The target is an LprI-like N-terminal domain-containing protein (lysozyme inhibitor LprI-like) from Colwelliaceae.

Target sequence: MIKKITTLVLMVTAQFLLTSPAYAAKTLVECQQADLTMNEASSCLDGVTKAIDRELQTWVNNHVFNLEEKALITGRYSALKMFKRSQSNFITFRDNDCRWRYLMVSPEKGANVAYKKCYIQLSQLRIKELSQVN

Starting binder, a 65-residue minibinder: MDKLRRAFLEFIRKTRGASPEQAQKQFEEVKKFIRENASSPAEAESFVARAERRMRQVMERLARR

Here is the predicted structure of the unmutated complex.
């Protein structure tokens, strides 16, 4: 009798651990809720950053593939070269622009959050731009 | 994903200036590779369609000679 009750309690607690909402992907808006500490907001934004980096890389890879195909067929490499340069320049711009946002806040709390929000927002805009070009 | 893209780009390279016989051989080889390595039937169909378009371009170029 007691052994069966103990087993049921252990299974229920294990189930809660497996279904915790804390493992779900979040949006930028969800990481800005007022009830989050700065550390919680910063950690929340890391998850959003990982998802955004994967999505951006997917769009970049799609464009590179199509431009490589065209370059090989036509013998004209200029569009491929300039797209790669454009993407490199975007990465540099994002890093510098978001570093500037960080430095406006540092050494105060929230400097890391300011950086990560900027990073996500600029990356979302670039993804939208890349998704609209054929 | 990346290996199918690389195989397809290599098919384009190998069919530049190829004879009809060389182009046909490369076409059959790339289709086999796509079918063996695609993660889904939809992915295989997409890459095979790209290879077919390239093959038409190659054969059209050869016909102009």
């Amino acid at each position: 009798m007691i052994k069966k009750i103990t087993t049921l309690v252990l299974m229920v607690t294990a189930q809660f651990l497996l279904t915790s909402p804390a493992y779900a992907a979040k949006t930028l808006v969800e990481c800005q809720q007022a009830d989050l500490t700065m550390n919680e907001a910063s950690s929340c934004l890391d998850g959003v950053t990982k998802a955004i980096d994967r999505e951006l890389q997917t769009w970049v890879n799609n464009h590179v593939f199509n431009l490589e195909e065209k370059a090989l067929i036509t013998g004209r490499y200029s569009a491929l070269k300039m797209f790669k340069r454009s993407q490199s320049n975007f990465i540099t711009f994002r890093d510098n622009d978001c570093r500037w946002r960080y430095l406006m806040v540092s050494p105060e709390k929230g400097a890391n959050v300011a950086y990560k929000k900027c990073y996500i927002q600029l990356s979302q805009l670039r993804i939208k731009e890349l998704s609209q070009v054929n | 994903m990346d290996k199918l893209r690389r195989a397809f780009l290599e098919f384009i390279r190998k069919t530049r200036g190829a004879s009809p016989e060389q182009a046909q051989k490369q076409f059959e080889e790339v289709k086999k590779f796509i079918r063996e390595n695609a993660s889904s039937p939809a992915e295989a169909e997409s890459f095979v369609a790209r290879a077919e378009r390239r093959m038409r371009q190659v054969m059209e170029r050869l016909a102009r000679r």

All structures here are computed, and the effect of each change is inferred from how a model rates the predicted interface, not from measurement.

The first variant makes four replacements in the binder: L9R, F47Y, R50I and Q57R. L9, in helix 1, rests against the target's F65, E68, E69 and L72. In helix 3, R50 lies against target F65, hydrogen-bonds to N66 and forms a salt bridge with E69, while F47 and Q57 only graze target F65 and I73, respectively.

This variant comes out far behind the starting design in the prediction, and the model cannot place it reliably on the target. Putting a charge in place of a well-packed leucine could be costly, as could removing the arginine's polar bonds, but the four effects cannot be separated.

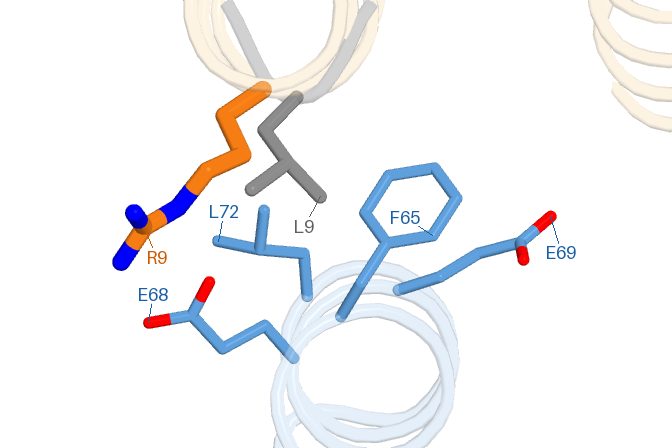
L9R near target F65, E68, E69 and L72, with the variant laid onto the earlier pose, the old side chain in gray, the new one in orange and target residues in blue. Throughout, dashed lines are the polar contacts of just the one model drawn; the text counts only contacts that most of the models share.

The starting design, still the current lead, next receives F8Y, L9N, R16F and R54V. Its F8 sits in helix 1 against target F65 and E69, beside L9. R16, in the loop after that helix, brushes target L72, and R54 in helix 3 brushes target I73.

The combination is expected to hurt badly. Y8 adds a hydrogen bond to target E69, but N9, which hydrogen-bonds to E68 and touches L72, gives up the leucine's contact with F65 and E69. F16 leans on target I73, V54 remains marginal, and binder I12 loses contact with E69. The new hydrogen bonds apparently cannot offset the other changes.

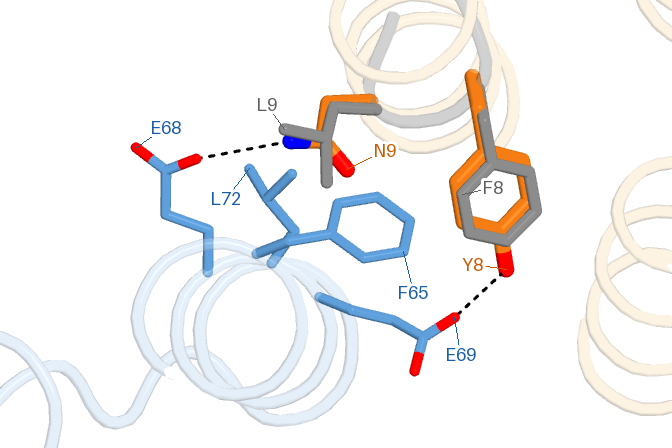
L9N and F8Y with target F65, E68, E69 and L72.

R16F is now tested alone, exchanging the loop arginine that skims target L72 for an aromatic ring. The prediction puts it far behind, with no dependable binding position. So faint an original contact does not explain the loss, though the loop may accommodate a rigid ring poorly. This replacement alone could account for the previous variant's result.

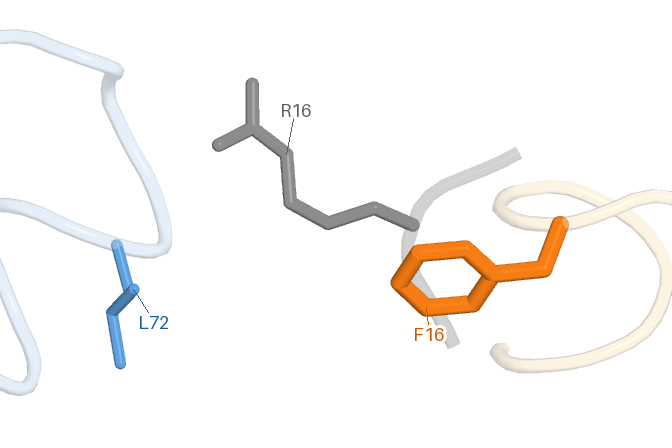
R16F near target L72, with the variant laid onto the earlier pose.

Another variant combines F8M, R13V, F47M and R50Q. Binder F8 and R50 both touch target F65 and E69, with R50 also bonding to N66. R13 in helix 1 lies against target L72, and F47 is at the edge of F65.

Here the modelled interface falls far behind, and no trustworthy arrangement of the two chains emerges. Three of the replaced residues surround target F65, so losing two rings and a charge there plausibly undermines the site, although no single replacement can be blamed.

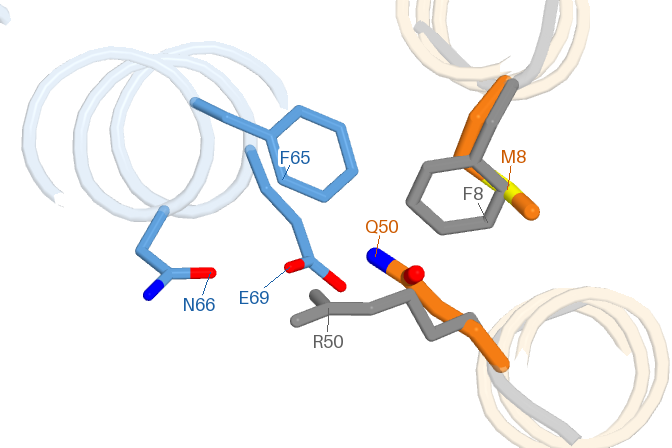
R50Q and F8M near target F65, N66 and E69, with the variant laid onto the earlier pose.

Q57W puts a tryptophan in binder helix 3, where the glutamine only just reaches target I73. It is expected to hurt. Despite its size, W57 finds no lasting contact with the target. A large nonpolar ring is useful when it has a surface to cover, and this position seems to offer none, though the contacts do not show why it does harm.

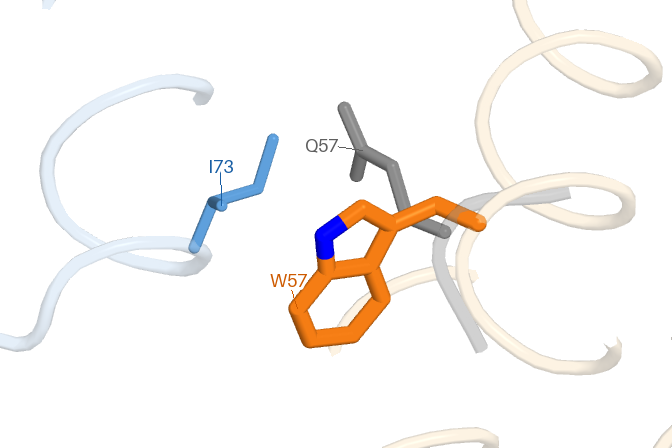
Q57W and target I73.

F8Y on its own adds a hydroxyl to the binder ring that rests on target F65 and E69. This variant comes out ahead in the prediction and becomes the current lead. Y8 keeps both contacts and gains a hydrogen bond to target E69. The likely advantage is that the ring still covers nonpolar surface while its hydroxyl gives the glutamate a partner. The same replacement was present in the second variant, where its companions evidently masked the benefit.

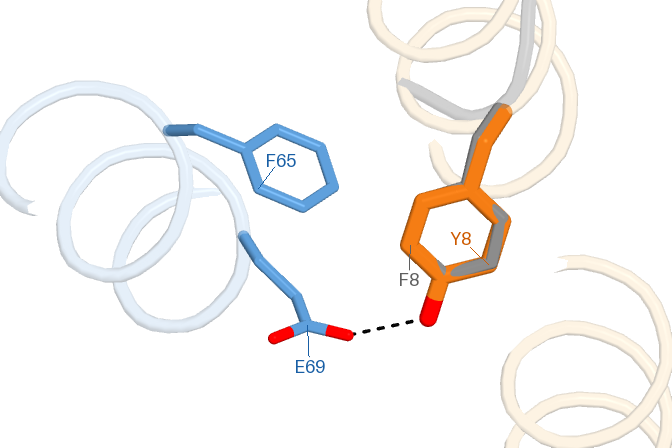
F8Y with target F65 and E69.

On this Y8 background, R50Q replaces the arginine that touches target F65 and bonds to N66 and E69 with a shorter, neutral side chain. The variant comes out behind in the prediction. Q50 still hydrogen-bonds to target E69, but the salt bridge, the bond to N66 and the contact with F65 are gone. Binder R54 settles against target I73 without making up the difference. Arginine probably suits position 50 because it supplies both reach and positive charge.

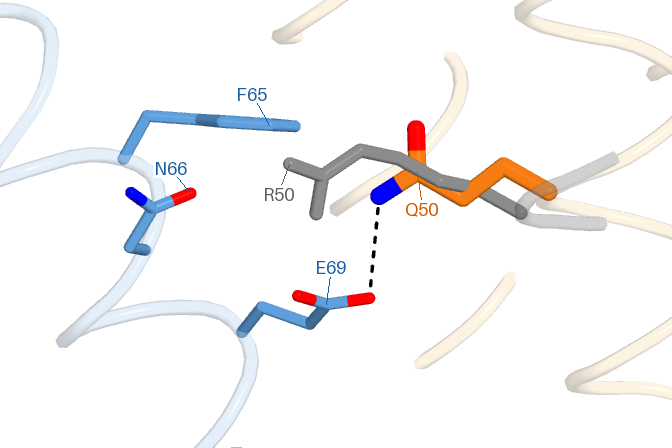
R50Q with target F65, N66 and E69.

The next replacements are R5Q, R13Q, R16H and F47I. In the current lead, R5 in helix 1 hydrogen-bonds to target N62 and lies against F65, and R13 forms a salt bridge with target E68. R16 lightly touches target L72 and Y77, as F47 does F65.

Together they are expected to hurt. Q5 keeps target F65 but loses N62, Q13 trades its salt bridge for contact with L72, and I47 has no regular partner. H16 gains a hydrogen bond to the backbone of target L72. The polar interactions lost at positions 5 and 13 may outweigh that gain.

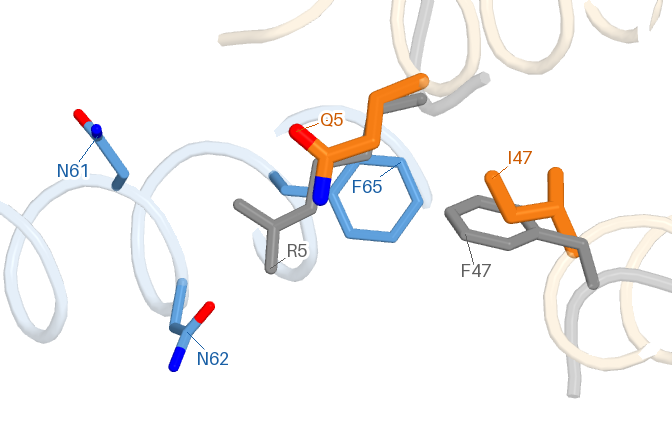
R5Q and F47I with target N61, N62 and F65.

R5Y, Y8F, R16H and Q57K are then applied together. Binder R5 and Y8 both touch target F65 and hydrogen-bond to N62 and E69, respectively. R16 is at the margin of target L72 and Y77, and Q57 at the margin of I73.

The prediction leaves this variant far behind, without a credible docked position. Y8F removes the hydroxyl that was just favored. Yet the starting design docks with F8, so the other replacements probably contribute as well.

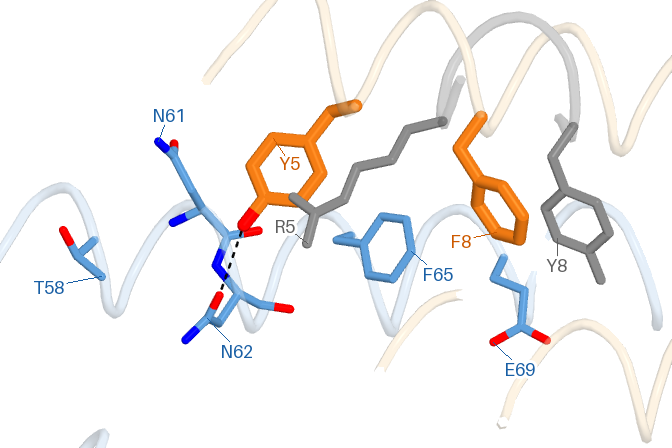
R5Y and Y8F with target T58, N61, N62, F65 and E69.

The following variant carries M1S, D2M, I12V and R16L. At the binder's N-terminus, M1 grazes target V64 and F65, and D2 has no consistent contact. I12 in helix 1 rests on target E69, L72 and I73, while R16 skims L72 and Y77.

This set comes out ahead in the prediction, and all four replacements pass into the current lead. S1 and M2 make no sustained target contact. The smaller V12 keeps target L72 and I73 but leaves E69, and L16 now fits against L72. Elsewhere, binder F47 closes onto target F65 and R54 onto I73, while R13 loses its salt bridge with E68. A snugger nonpolar fit is a reasonable explanation, with leucine perhaps suiting the loop better than phenylalanine does, but none of the four is tested alone.

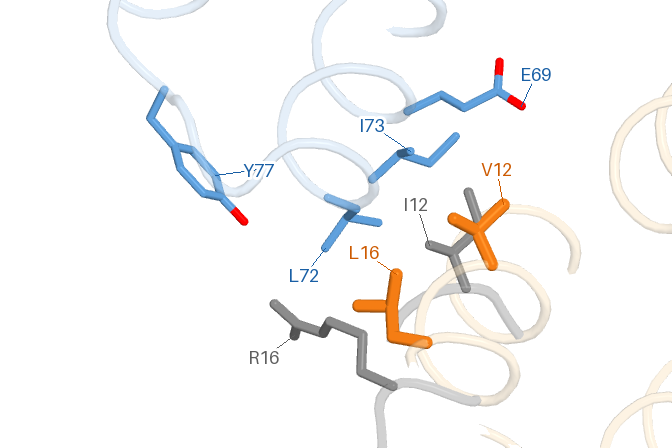
I12V and R16L with target E69, L72, I73 and Y77.

From this lead comes a variant with R5Q, T15L, L16K and V58A. Binder R5 now hydrogen-bonds to both the backbone of target N61 and to N62, besides touching F65, and L16 rests on target L72. T15 in helix 1 and V58 in helix 3 have no regular target partners.

These replacements are expected to hurt. Q5 retains only target F65, K16 merely brushes L72 and G75, and L15 and A58 stay out of the interface. Binder V12 loses target I73 and F47 loses F65, although R13 gains contact with L72 and R54 a salt bridge with E69. The missing hydrogen bonds at position 5 and the looser nonpolar fit are both plausible causes.

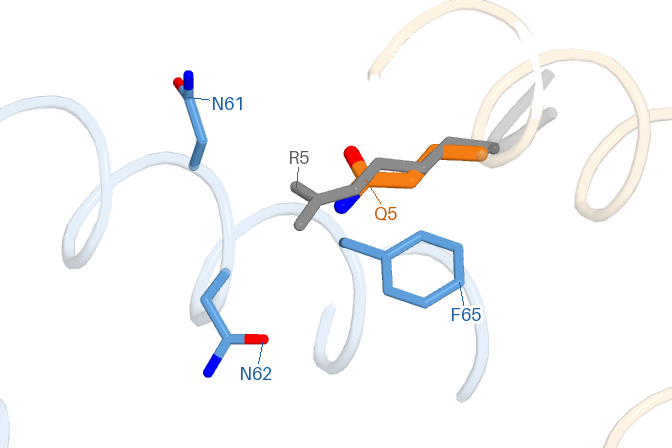
R5Q with target N61, N62 and F65.

Q57I places a branched nonpolar residue where the binder's glutamine grazes target I73. The predicted result is about level, so the current lead stands. I57 makes no persistent target contact, though binder V12 picks up target E69. Position 57 appears to contribute little, tolerating isoleucine but not the much bulkier tryptophan.

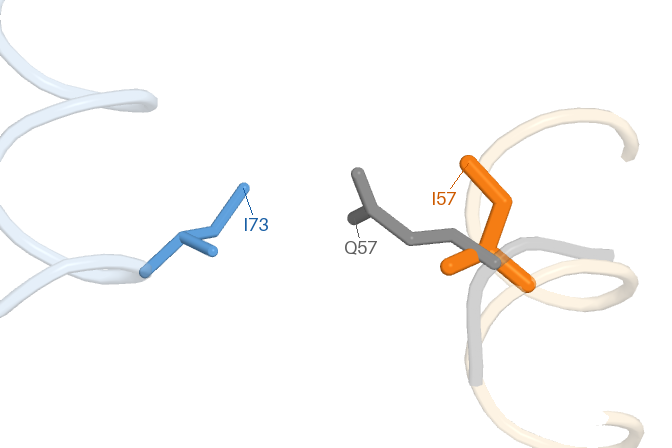
Q57I and target I73.

R5E, Y8F, L9H and V12S all fall along the contacting face of binder helix 1. Between them, the original residues hydrogen-bond to target N61, N62 and E69 and cover F65, E68, L72 and I73.

The variant comes out far behind in the prediction, and its position on the target is unresolved. It reverses a charge, removes a hydroxyl and makes two nonpolar positions polar, which probably leaves too little of this face matched to the target.

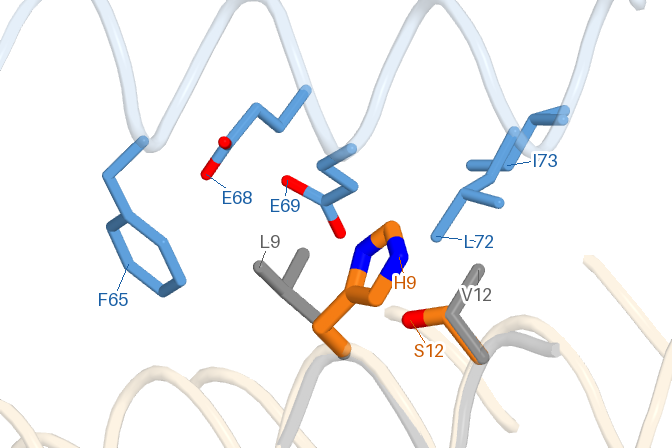
L9H and V12S near target F65, E68, E69, L72 and I73, with the variant laid onto the earlier pose.

R13W replaces a binder arginine that, in the current lead, only skims target L72. The prediction hardly moves, and R13 is retained. W13 does lie against target L72, but an added contact need not be an improvement. Binder L9, V12 and L16 already surround that leucine, perhaps leaving little to gain.

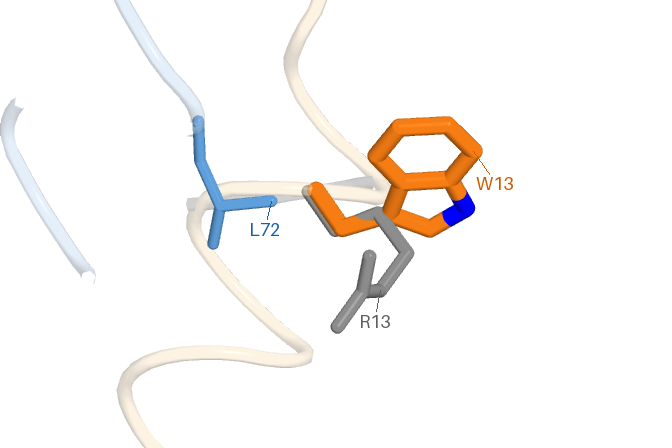
R13W and target L72.

Q26L changes a residue in binder helix 2 that has no steady contact with the target. It is expected neither to help nor to hurt appreciably, and it is not carried forward. L26 is likewise outside the interface, which probably explains the indifference.

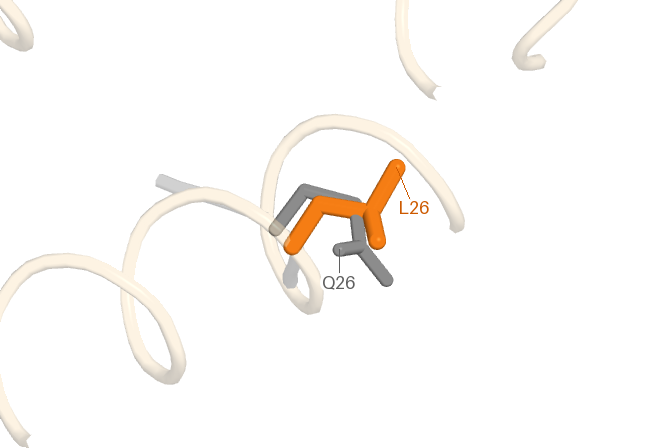
Q26L, with no target residue close enough to be drawn.

R5Y is now made by itself, replacing the arginine that bonds to target N61 and N62 and lies along F65. This single replacement is expected to hurt greatly. Y5 still touches target F65, but both hydrogen bonds disappear, and binder F47 loses its hold on F65. Arginine's flexible chain and multiple hydrogen-bond donors seem to do a job that tyrosine cannot, consistent with the bonds also lost by Q5.

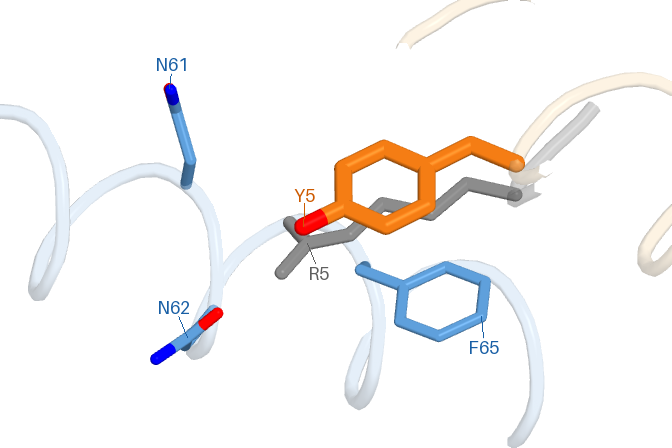
R5Y with target N61, N62 and F65.

K14R swaps one positive residue for another at a position in binder helix 1 with no regular target partner. The variant and the current lead come out roughly even in the prediction, so K14 stays. R14 does not engage the target either, and the unchanged charge gives little reason for a shift.

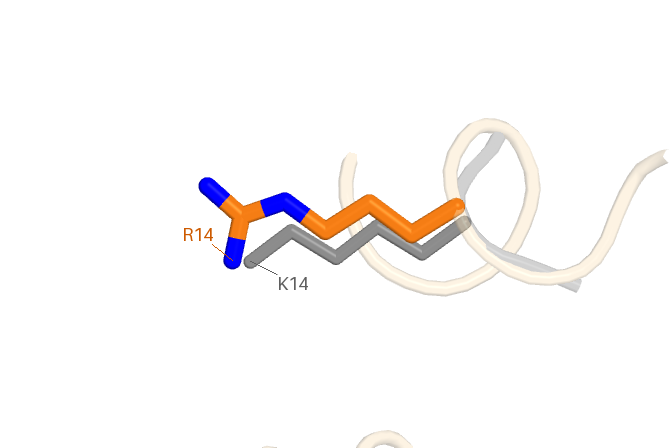
K14R, with no target residue near enough to be drawn.

Another combination is R5Y, L9I, R13W and L16I. Binder R5 engages target N61, N62 and F65, and L9 spans F65, E68, E69 and L72. L16 rests on target L72, which R13 only brushes.

The prediction places this variant far behind and yields no reliable pose. R5Y is very damaging alone and could be sufficient, whereas R13W alone is neutral. The result therefore says little about whether either leucine can be exchanged for isoleucine.

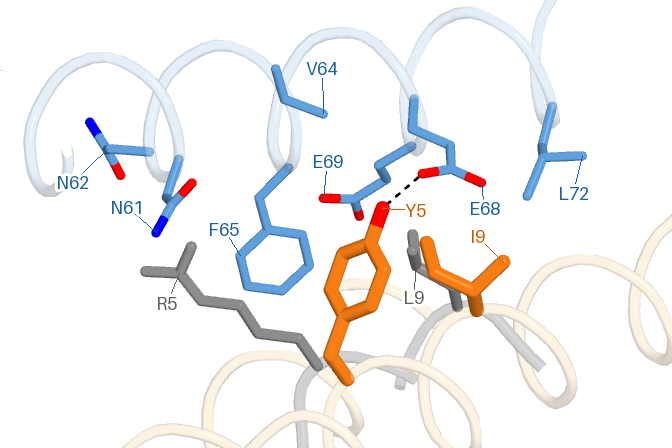
L9I and R5Y with target N61, N62, V64, F65, E68, E69 and L72.

A42E introduces a negative charge in binder helix 3, where the alanine makes no sustained target contact. The modelled outcome is essentially unchanged, and the replacement is not kept. E42 also stays clear of the target, so its charge probably has little bearing on the interface.

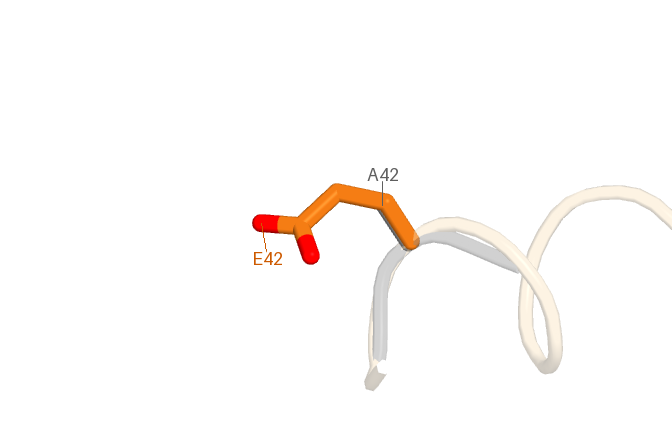
A42E, with no target residue within drawing range.

The best design overall carries F8Y together with M1S, D2M, I12V and R16L. It comes out far ahead of the starting design in the prediction, and its interface is modelled with confidence.

Final binder sequence: SMKLRRAYLEFVRKTLGASPEQAQKQFEEVKKFIRENASSPAEAESFVARAERRMRQVMERLARR

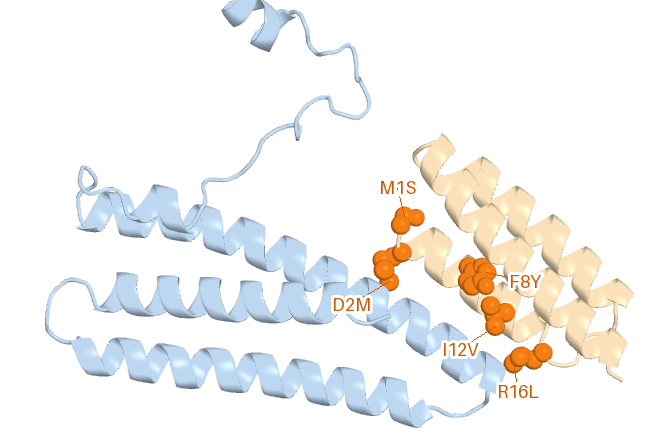
The whole final complex, with the target in pale blue, the binder in pale orange and the side chains that differ from the start as orange spheres.

The predictions favor a binder that covers the target's helical F65, L72 and I73 with nonpolar surface while giving polar partners to N61, N62, N66 and E69. Single replacements support three binder positions most clearly. Position 5 favors arginine, which bonds to target N61 and N62 while lying along F65. Position 8 favors tyrosine, combining ring contact with a hydrogen bond to target E69. Position 50 favors arginine, which reaches target F65 and N66 and pairs with the charge of E69.

The remaining preferences are less certain because they rest on grouped replacements. Binder L9, V12 and L16 provide aliphatic contacts around target L72, with L9 extending to F65 and V12 to I73. From helix 3, F47 supports target F65 and R54 lies against I73.

The predictions argue against giving up the arginines at binder positions 5 and 50, against phenylalanine at 16 or tryptophan at 57, and, more tentatively, against polar residues at 9 and 12. The single replacements tried at 13, 14, 26 and 42 bring no predicted gain, so the priority is to preserve the close fit and polar bonds around target F65 and E69.